# Antibody substitutions at a helix and loop surface

How does an antibody cover exposed hydrophobic side chains when charged and polar groups lie among them? Burying nonpolar surface is generally favorable, but each polar group taken out of water needs a new partner. Isoform 2 of leucine-rich repeat and death domain-containing protein 1 poses this problem at a site built from helices and loops.

Target sequence: MTQLKELDISNNAIREIPRNIGELRNLVSLHAYNNQISYLPPSLLSLNDLQQLNLSGNNLTALPSAIYNIFSLKEINFDDNPLLRPPVEICKGKQLYTIARYLQRADERDGLQLHS

Starting antibody Fv: VH: QVQLVQSGAEVKKPGSSVKVSCKASGGIFNYLAIHWVRQAPGQGLEWMGEIIPLDDYTDYNQRFKGRVTITADESTSTAYMELSSLRSEDTAVYYCARTDFGDGLWAMDIWGQGTLVTVSS VL: DIVMTQTPLSLSVTPGQPASISCRSSQSLKDLVGVDDLHWYLQKPGQSPQLLIYEASKRFSGVPDRFSGSGSGTDFTLKISRVEAEDVGVYYCMQDHQSPHTFGQGTKLEIK

The predicted pose of the binder on its target:
Amino acid sequence: MTQLKELDISNNAIREIPRNIGELRNLVSLHAYNNQISYLPPSLLSLNDLQQLNLSGNNLTALPSAIYNIFSLKEINFDDNPLLRPPVEICKGKQLYTIARYLQRADERDGLQLHS
Amino acid sequence: QVQLVQSGAEVKKPGSSVKVSCKASGGIFNYLAIHWVRQAPGQGLEWMGEIIPLDDYTDYNQRFKGRVTITADESTSTAYMELSSLRSEDTAVYYCARTDFGDGLWAMDIWGQGTLVTVSS
Amino acid sequence: DIVMTQTPLSLSVTPGQPASISCRSSQSLKDLVGVDDLHWYLQKPGQSPQLLIYEASKRFSGVPDRFSGSGSGTDFTLKISRVEAEDVGVYYCMQDHQSPHTFGQGTKLEIK
Repeated sequence: MTQLKELDISNNAIREIPRNIGELRNLVSLHAYNNQISYLPPSLLSLNDLQQLNLSGNNLTALPSAIYNIFSLKEINFDDNPLLRPPVEICKGKQLYTIARYLQRADERDGLQLHS
Repeated sequence: QVQLVQSGAEVKKPGSSVKVSCKASGGIFNYLAIHWVRQAPGQGLEWMGEIIPLDDYTDYNQRFKGRVTITADESTSTAYMELSSLRSEDTAVYYCARTDFGDGLWAMDIWGQGTLVTVSS
Repeated sequence: DIVMTQTPLSLSVTPGQPASISCRSSQSLKDLVGVDDLHWYLQKPGQSPQLLIYEASKRFSGVPDRFSGSGSGTDFTLKISRVEAEDVGVYYCMQDHQSPHTFGQGTKLEIK
């Protein structure tokens, strides 16, 4: 199981990615599009070899800000989710650079609001 | 040590091309945006375009579309700007500059030393 | 293209006196988060540009606190509380809100 490099669980009725997804330490590609996923487990952020992440067509309203710290990522797709953070127009056909910039700025703004 | 080191000055004839290199040290090259900015003698700064090596993204100022090509070589941490069909108006100092989104600073924080390109007949 | 207009284009300042440079953009530079995509650079004589202020008001590391940026949307100001001889050069505002990225015309600061 920990040798697995590609996982495709797309086109199902999945509501949650398993909380232990981070145990697949060699995972390079994760396809989970067209499900009912509404939450990304924190262990996803431990996948240091992950290059492709496709979560299009799910029920996500937010991306975890730390997703831009997965330095191996080259391709991501969050199209067709009811995203509020980042707004869908930031995600649609956009580079990781643009998504990272939005999320990092949003984190900084929200931190400043907590201090006021 | 974080720096951008550019190739040396060039003298070119009208109608030819020039290719300027920009070698980056420090940071993770794929997490850089490399910009090219030129400055004609006694004039202001003009943005030419950028490359983001992570996803092979390039963007060009439309004033230069068709004449400028920006590329990168990850194995050498080097970006290149090639300007073709040179004219005397292209005489300028050409700078590369970086944004390192791995550091979260979204501005051009490190600049190369500049490369003078002189176009004369 | 977003046009960036600096005023004045030239300043001559007695050492120790304040200086103020205005930058006006032809459209709002606010992104969807509310961050202003406006940066200030100084080009000292014979040198490459160097970053002073980013995102309208954030001082870059190593920049003296006599430099400050303010403003929002379309109107921005760079202030130097007490000008020193090392502040001589050309100051540029710059937007990276949309392509093409554009600079103001520059403001040359000289010492009287």

All structures and changes in binding described here come from computation, not measurement. Residues are numbered sequentially along each chain, without an antibody numbering scheme. Each variant is made from, and compared with, the template, meaning the best design so far.

1. Changing heavy-chain Tyr31 to Arg, in CDR-H1, is predicted to improve binding. Both side chains rest against target Phe71, and heavy-chain Leu54 loses its contact with target Leu96, so the contacts do not explain the gain. This variant becomes the template.

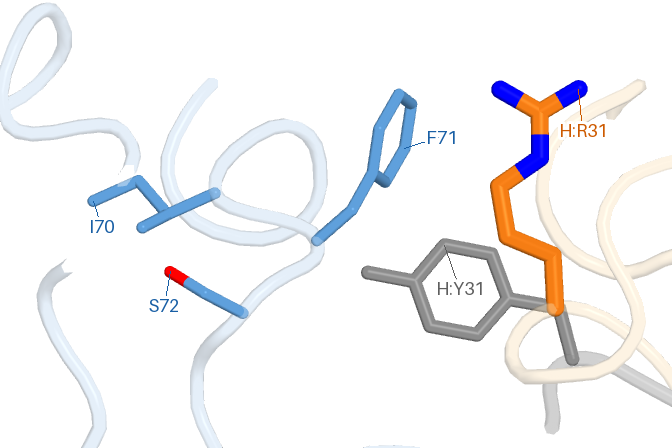
Heavy-chain Tyr31 to Arg beside target Ile70, Phe71 and Ser72, with the old side chain gray, the new one orange and target residues blue. Here and below, any dashes link polar atoms that lie close in one sampled model; the discussion ignores those that don't recur across predictions.

2. With heavy-chain Phe101 to Trp and light-chain Val33 to Thr, predicted affinity increases. In CDR-H3, Phe touches only target Tyr97, whereas the larger indole also reaches Leu96 and Ala100. In CDR-L1, Thr keeps Val's packing against target Tyr102, Arg105 and Ala106 but loses Arg109. Heavy-chain Arg31 also gains a hydrogen bond to the target Leu73 backbone. Broader nonpolar burial is a plausible cause, though neither substitution is isolated. Both are carried forward.

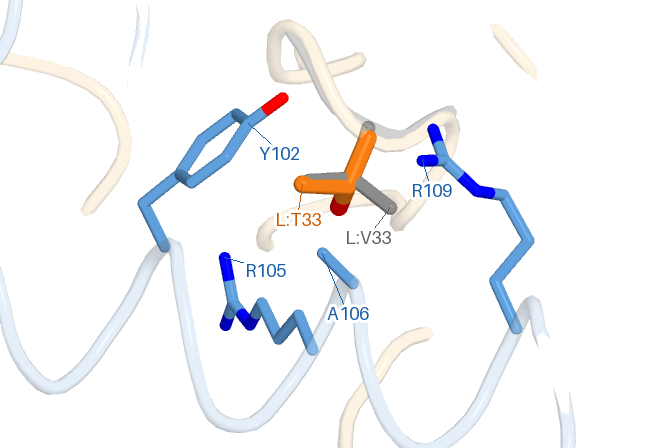
Light-chain Val33 to Thr, with target Tyr102, Arg105, Ala106 and Arg109.

3. Heavy-chain Trp106 to Phe, together with light-chain Thr33 to Val, is predicted to be neutral. The smaller CDR-H3 ring gives up target Ala100 and a hydrogen bond to target Gln104, which now bonds to the heavy-chain Gly104 backbone. Val restores packing and a backbone hydrogen bond with target Arg109. Gains and losses may cancel, and the template stays.

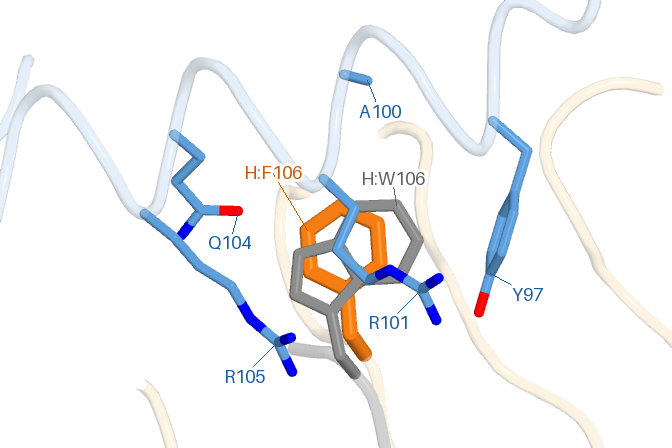
Heavy-chain Trp106 to Phe, with target Tyr97, Ala100, Arg101 and Gln104.

4. The variant combining heavy-chain Arg31 to Phe with light-chain Glu55 to Asp is predicted to bind worse. In the template, Arg donates hydrogen bonds to the backbone of target Ile70, Phe71 and Leu73. Phe lies against target Phe71, Leu73 and Leu96 but has no side-chain donor. Since Asp, in CDR-L2, preserves the salt bridge to target Arg105, the lost hydrogen bonds seem the likelier cause. Neither substitution is kept.

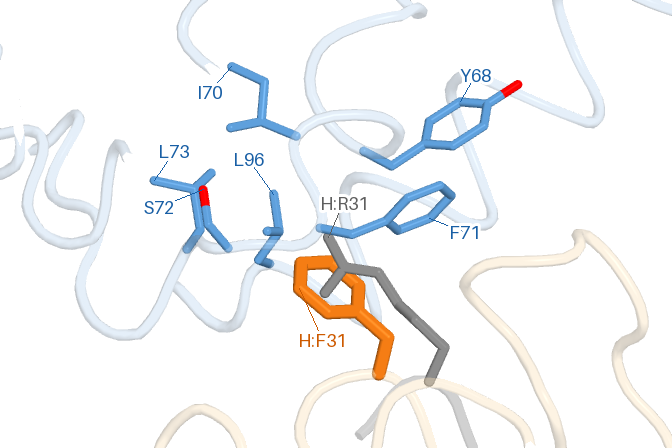
Heavy-chain Arg31 to Phe, with target Ile70, Phe71, Leu73 and Leu96.

5. Heavy-chain Trp106 to Tyr leaves predicted affinity about the same. Tyr retains packing against target Tyr97 and Arg101, loses Ala100 and Gln104, and hydrogen-bonds to the Arg101 backbone. This position apparently tolerates a smaller aromatic ring. The template is unchanged.

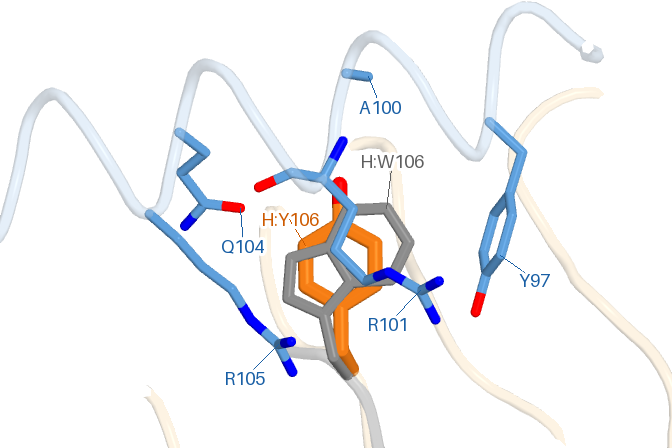
Heavy-chain Trp106 to Tyr, with target Tyr97, Ala100, Arg101 and Gln104.

6. Substituting heavy-chain Arg31 to Trp is predicted to be neutral. Trp loses the bonds to target Ile70 and Leu73 but keeps one to the Phe71 backbone, while covering Tyr68, Phe71 and Leu96. Unlike Phe, it carries an NH donor, and this plus wider packing may make up for losing Arg. The template retains Arg.

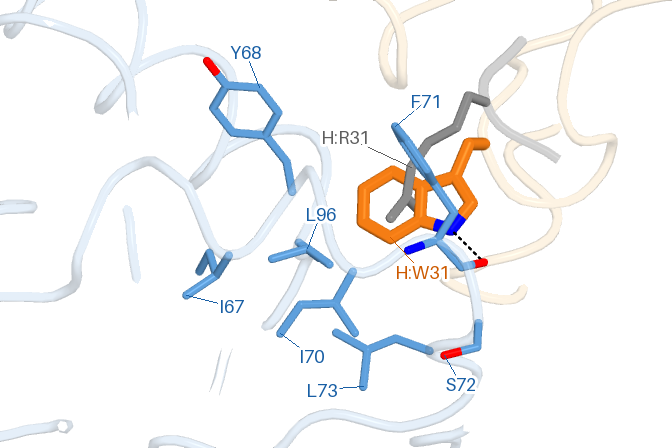
Heavy-chain Arg31 to Trp, with target Tyr68, Phe71, Leu73 and Leu96.

7. Heavy-chain Leu54 to Ile, in CDR-H2, makes little difference to predicted binding. The side chain trades target Lys74 and Leu96 for Phe71. Neighboring heavy-chain Asp55 gains hydrogen bonds to the backbone of target Leu96 and Tyr97, but CDR-H1 loses some contact with target Phe71 and Leu73. The exchange appears even, and Ile is not adopted.

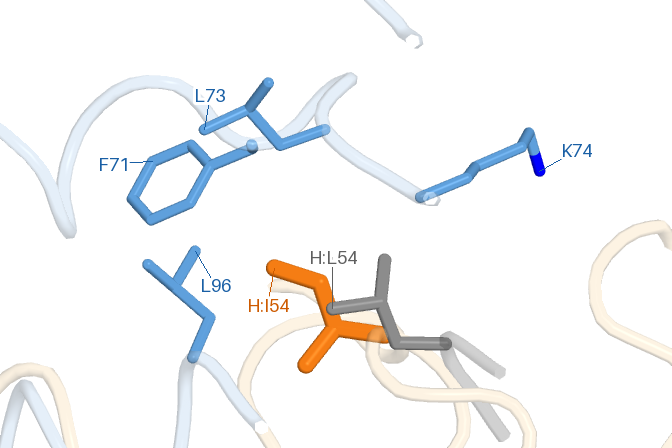
Heavy-chain Leu54 to Ile, with target Phe71, Leu73, Lys74 and Leu96.

8. When heavy-chain Trp101 to Gln accompanies light-chain Thr33 to Val, the modelled interface deteriorates. Gln still meets target Tyr97 but no longer covers Leu96 or Ala100, and heavy-chain Arg31 loses its hydrogen bonds to the target backbone. Val regains target Arg109, as it does in neutral variant 3, so suspicion falls mainly on removal of the indole. The template stands.

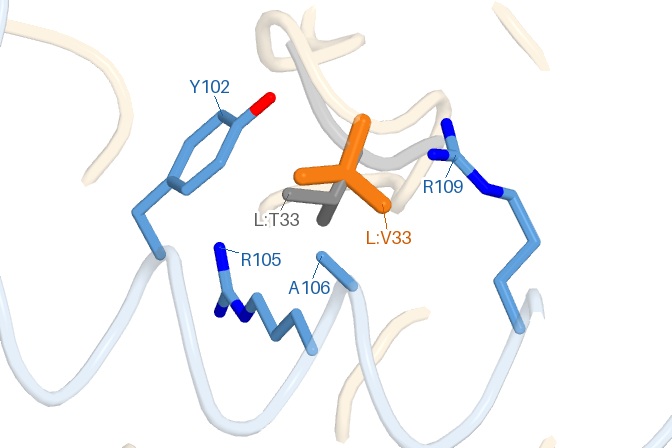
Light-chain Thr33 to Val, with target Tyr102, Arg105, Ala106 and Arg109.

9. The heavy-chain pair Arg31 to Val and Leu54 to Glu is predicted to be deleterious. Val touches target Phe71 but cannot replace Arg's hydrogen bonds. Glu leaves target Lys74 and Leu96 to contact Leu73 and bond to its backbone. Either the missing donors or the cost of desolvating a carboxylate could be responsible. Both substitutions are dropped.

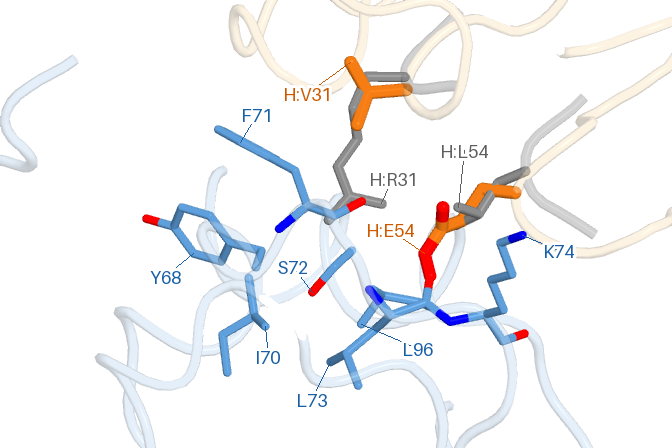
Heavy-chain Arg31 to Val and Leu54 to Glu, with target Phe71, Leu73, Lys74 and Leu96.

10. With light-chain Val35 to Glu and Asp37 to Tyr, predicted affinity decreases sharply. In the template, both CDR-L1 residues engage target Arg105, Val by packing and Asp through a salt bridge. The variant cannot be placed reliably on the target, so its contacts are unknown. Replacing a compact counter-charge with a bulky ring may disrupt this region, but Glu could also contribute. Neither is retained.

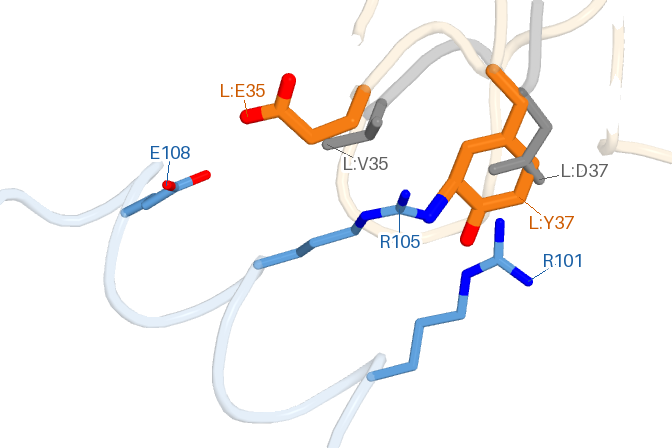
Light-chain Val35 to Glu and Asp37 to Tyr, with target Arg101, Arg105 and Glu108.

11. Combining heavy-chain Leu54 to Val and Trp106 to Tyr is predicted to be beneficial. Val keeps target Lys74 and releases Leu96, while heavy-chain Asp55 settles against that leucine and bonds to the backbone of target Leu96 and Tyr97. Tyr packs less widely than Trp but hydrogen-bonds to both target Gln104 and the Arg101 backbone. Tyr alone is neutral in variant 5, suggesting that Val or the combination matters. The Asp55 bonds are probably not the whole explanation, since neutral variant 7 also has them. This variant becomes the template.

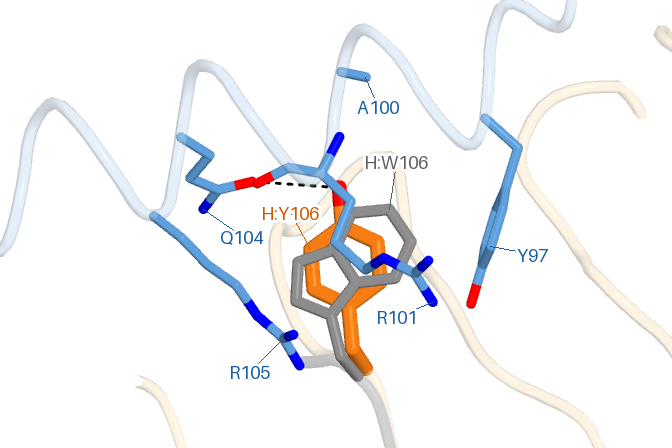
Heavy-chain Trp106 to Tyr, with target Tyr97, Arg101, Gln104 and Arg105.

12. Heavy-chain Asp55 to Tyr, with light-chain Val35 to Thr, is predicted to impair binding severely. Tyr contacts target Leu73, Leu96 and Tyr97 but forfeits Asp's hydrogen bonds to the backbone, and heavy-chain Arg31 loses its bonds to target Ile70 and Leu73. Thr sits against target Arg105 just as Val does. The likelier explanation is that ring packing cannot replace a small, well-placed hydrogen-bond acceptor. The template is kept.

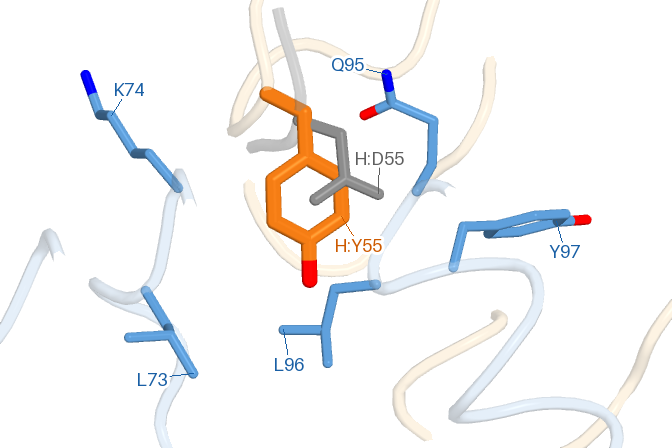
Heavy-chain Asp55 to Tyr, with the old binder laid onto the new pose beside target Leu73, Gln95, Leu96 and Tyr97.

13. A variant with heavy-chain Asp103 to Glu and light-chain Asp37 to Glu is predicted to bind about equally well. Neither acid at heavy-chain position 103 makes a lasting target contact. The light-chain Glu maintains the salt bridge to target Arg105 and adds packing there, suggesting that either length serves when the charge is conserved. The template does not change.

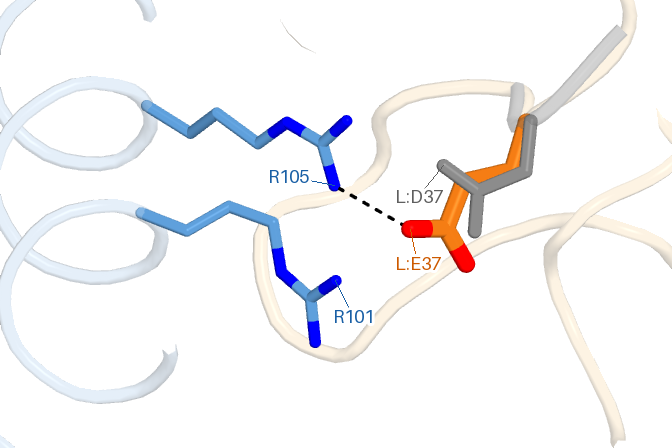
Light-chain Asp37 to Glu, with target Arg101 and Arg105.

14. Heavy-chain Trp101 to Tyr is predicted to be strongly deleterious. Tyr holds target Tyr97 and Ala100 and makes a backbone hydrogen bond to Gln104, but exchanges Leu96 for Tyr68. Heavy-chain Arg31 and Gly104 lose their bonds to target Leu73 and Gln104, respectively. Of the residues tried here, only Trp reaches target Leu96, so its shape may matter, although the contacts only partly explain so large a loss. Trp stays.

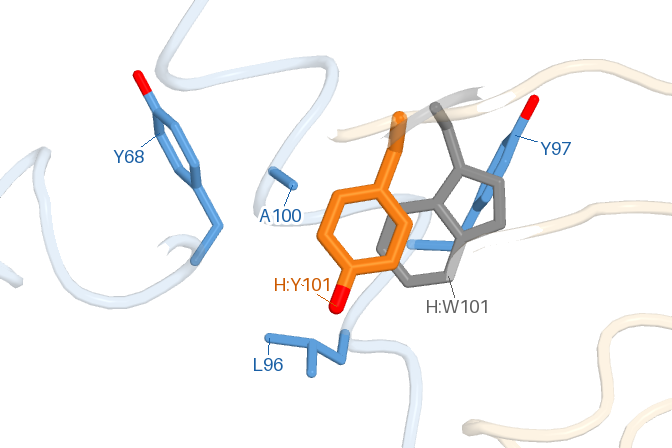
Heavy-chain Trp101 to Tyr, with target Tyr68, Leu96, Tyr97 and Ala100.

The best design overall is variant 11, which has a confidently modelled interface and is predicted to bind far better than the start. It carries heavy-chain Tyr31 to Arg, Leu54 to Val, Phe101 to Trp and Trp106 to Tyr, plus light-chain Val33 to Thr.

Final antibody Fv: VH: QVQLVQSGAEVKKPGSSVKVSCKASGGIFNRLAIHWVRQAPGQGLEWMGEIIPVDDYTDYNQRFKGRVTITADESTSTAYMELSSLRSEDTAVYYCARTDWGDGLYAMDIWGQGTLVTVSS VL: DIVMTQTPLSLSVTPGQPASISCRSSQSLKDLTGVDDLHWYLQKPGQSPQLLIYEASKRFSGVPDRFSGSGSGTDFTLKISRVEAEDVGVYYCMQDHQSPHTFGQGTKLEIK

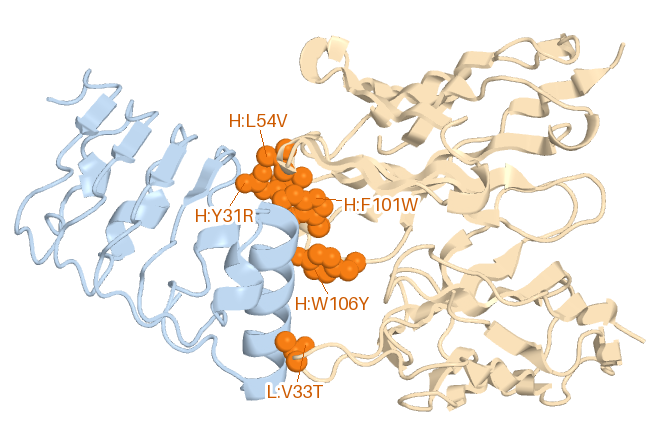
The whole final complex, with the target pale blue, the binder pale orange and side chains that differ from the start as orange spheres.

For this target, the predictions favor an aromatic center flanked by partners for exposed backbone. On the heavy chain, that means Trp101 over target Leu96, Tyr97 and Ala100, and an aromatic residue at position 106 against target Tyr97 and Arg101, with Tyr doing best when paired with Val54. Heavy-chain position 31 prefers a donor that reaches the backbone around target Phe71, either Arg or Trp, while heavy-chain Asp55 supplies a small acceptor for the backbone of target Leu96 and Tyr97.

On the light chain, the favored design surrounds target Arg105 with the acids Asp31, Asp37 and Glu55 and the compact Thr33 and Val35, while light-chain Lys58 pairs with target Glu108. The predictions argue most directly against replacing heavy-chain Trp101, even with Tyr. From paired substitutions, and so less certainly, they also discourage purely nonpolar residues at heavy-chain 31, Glu at heavy-chain 54 or light-chain 35, and bulky rings in place of heavy-chain Asp55 or light-chain Asp37.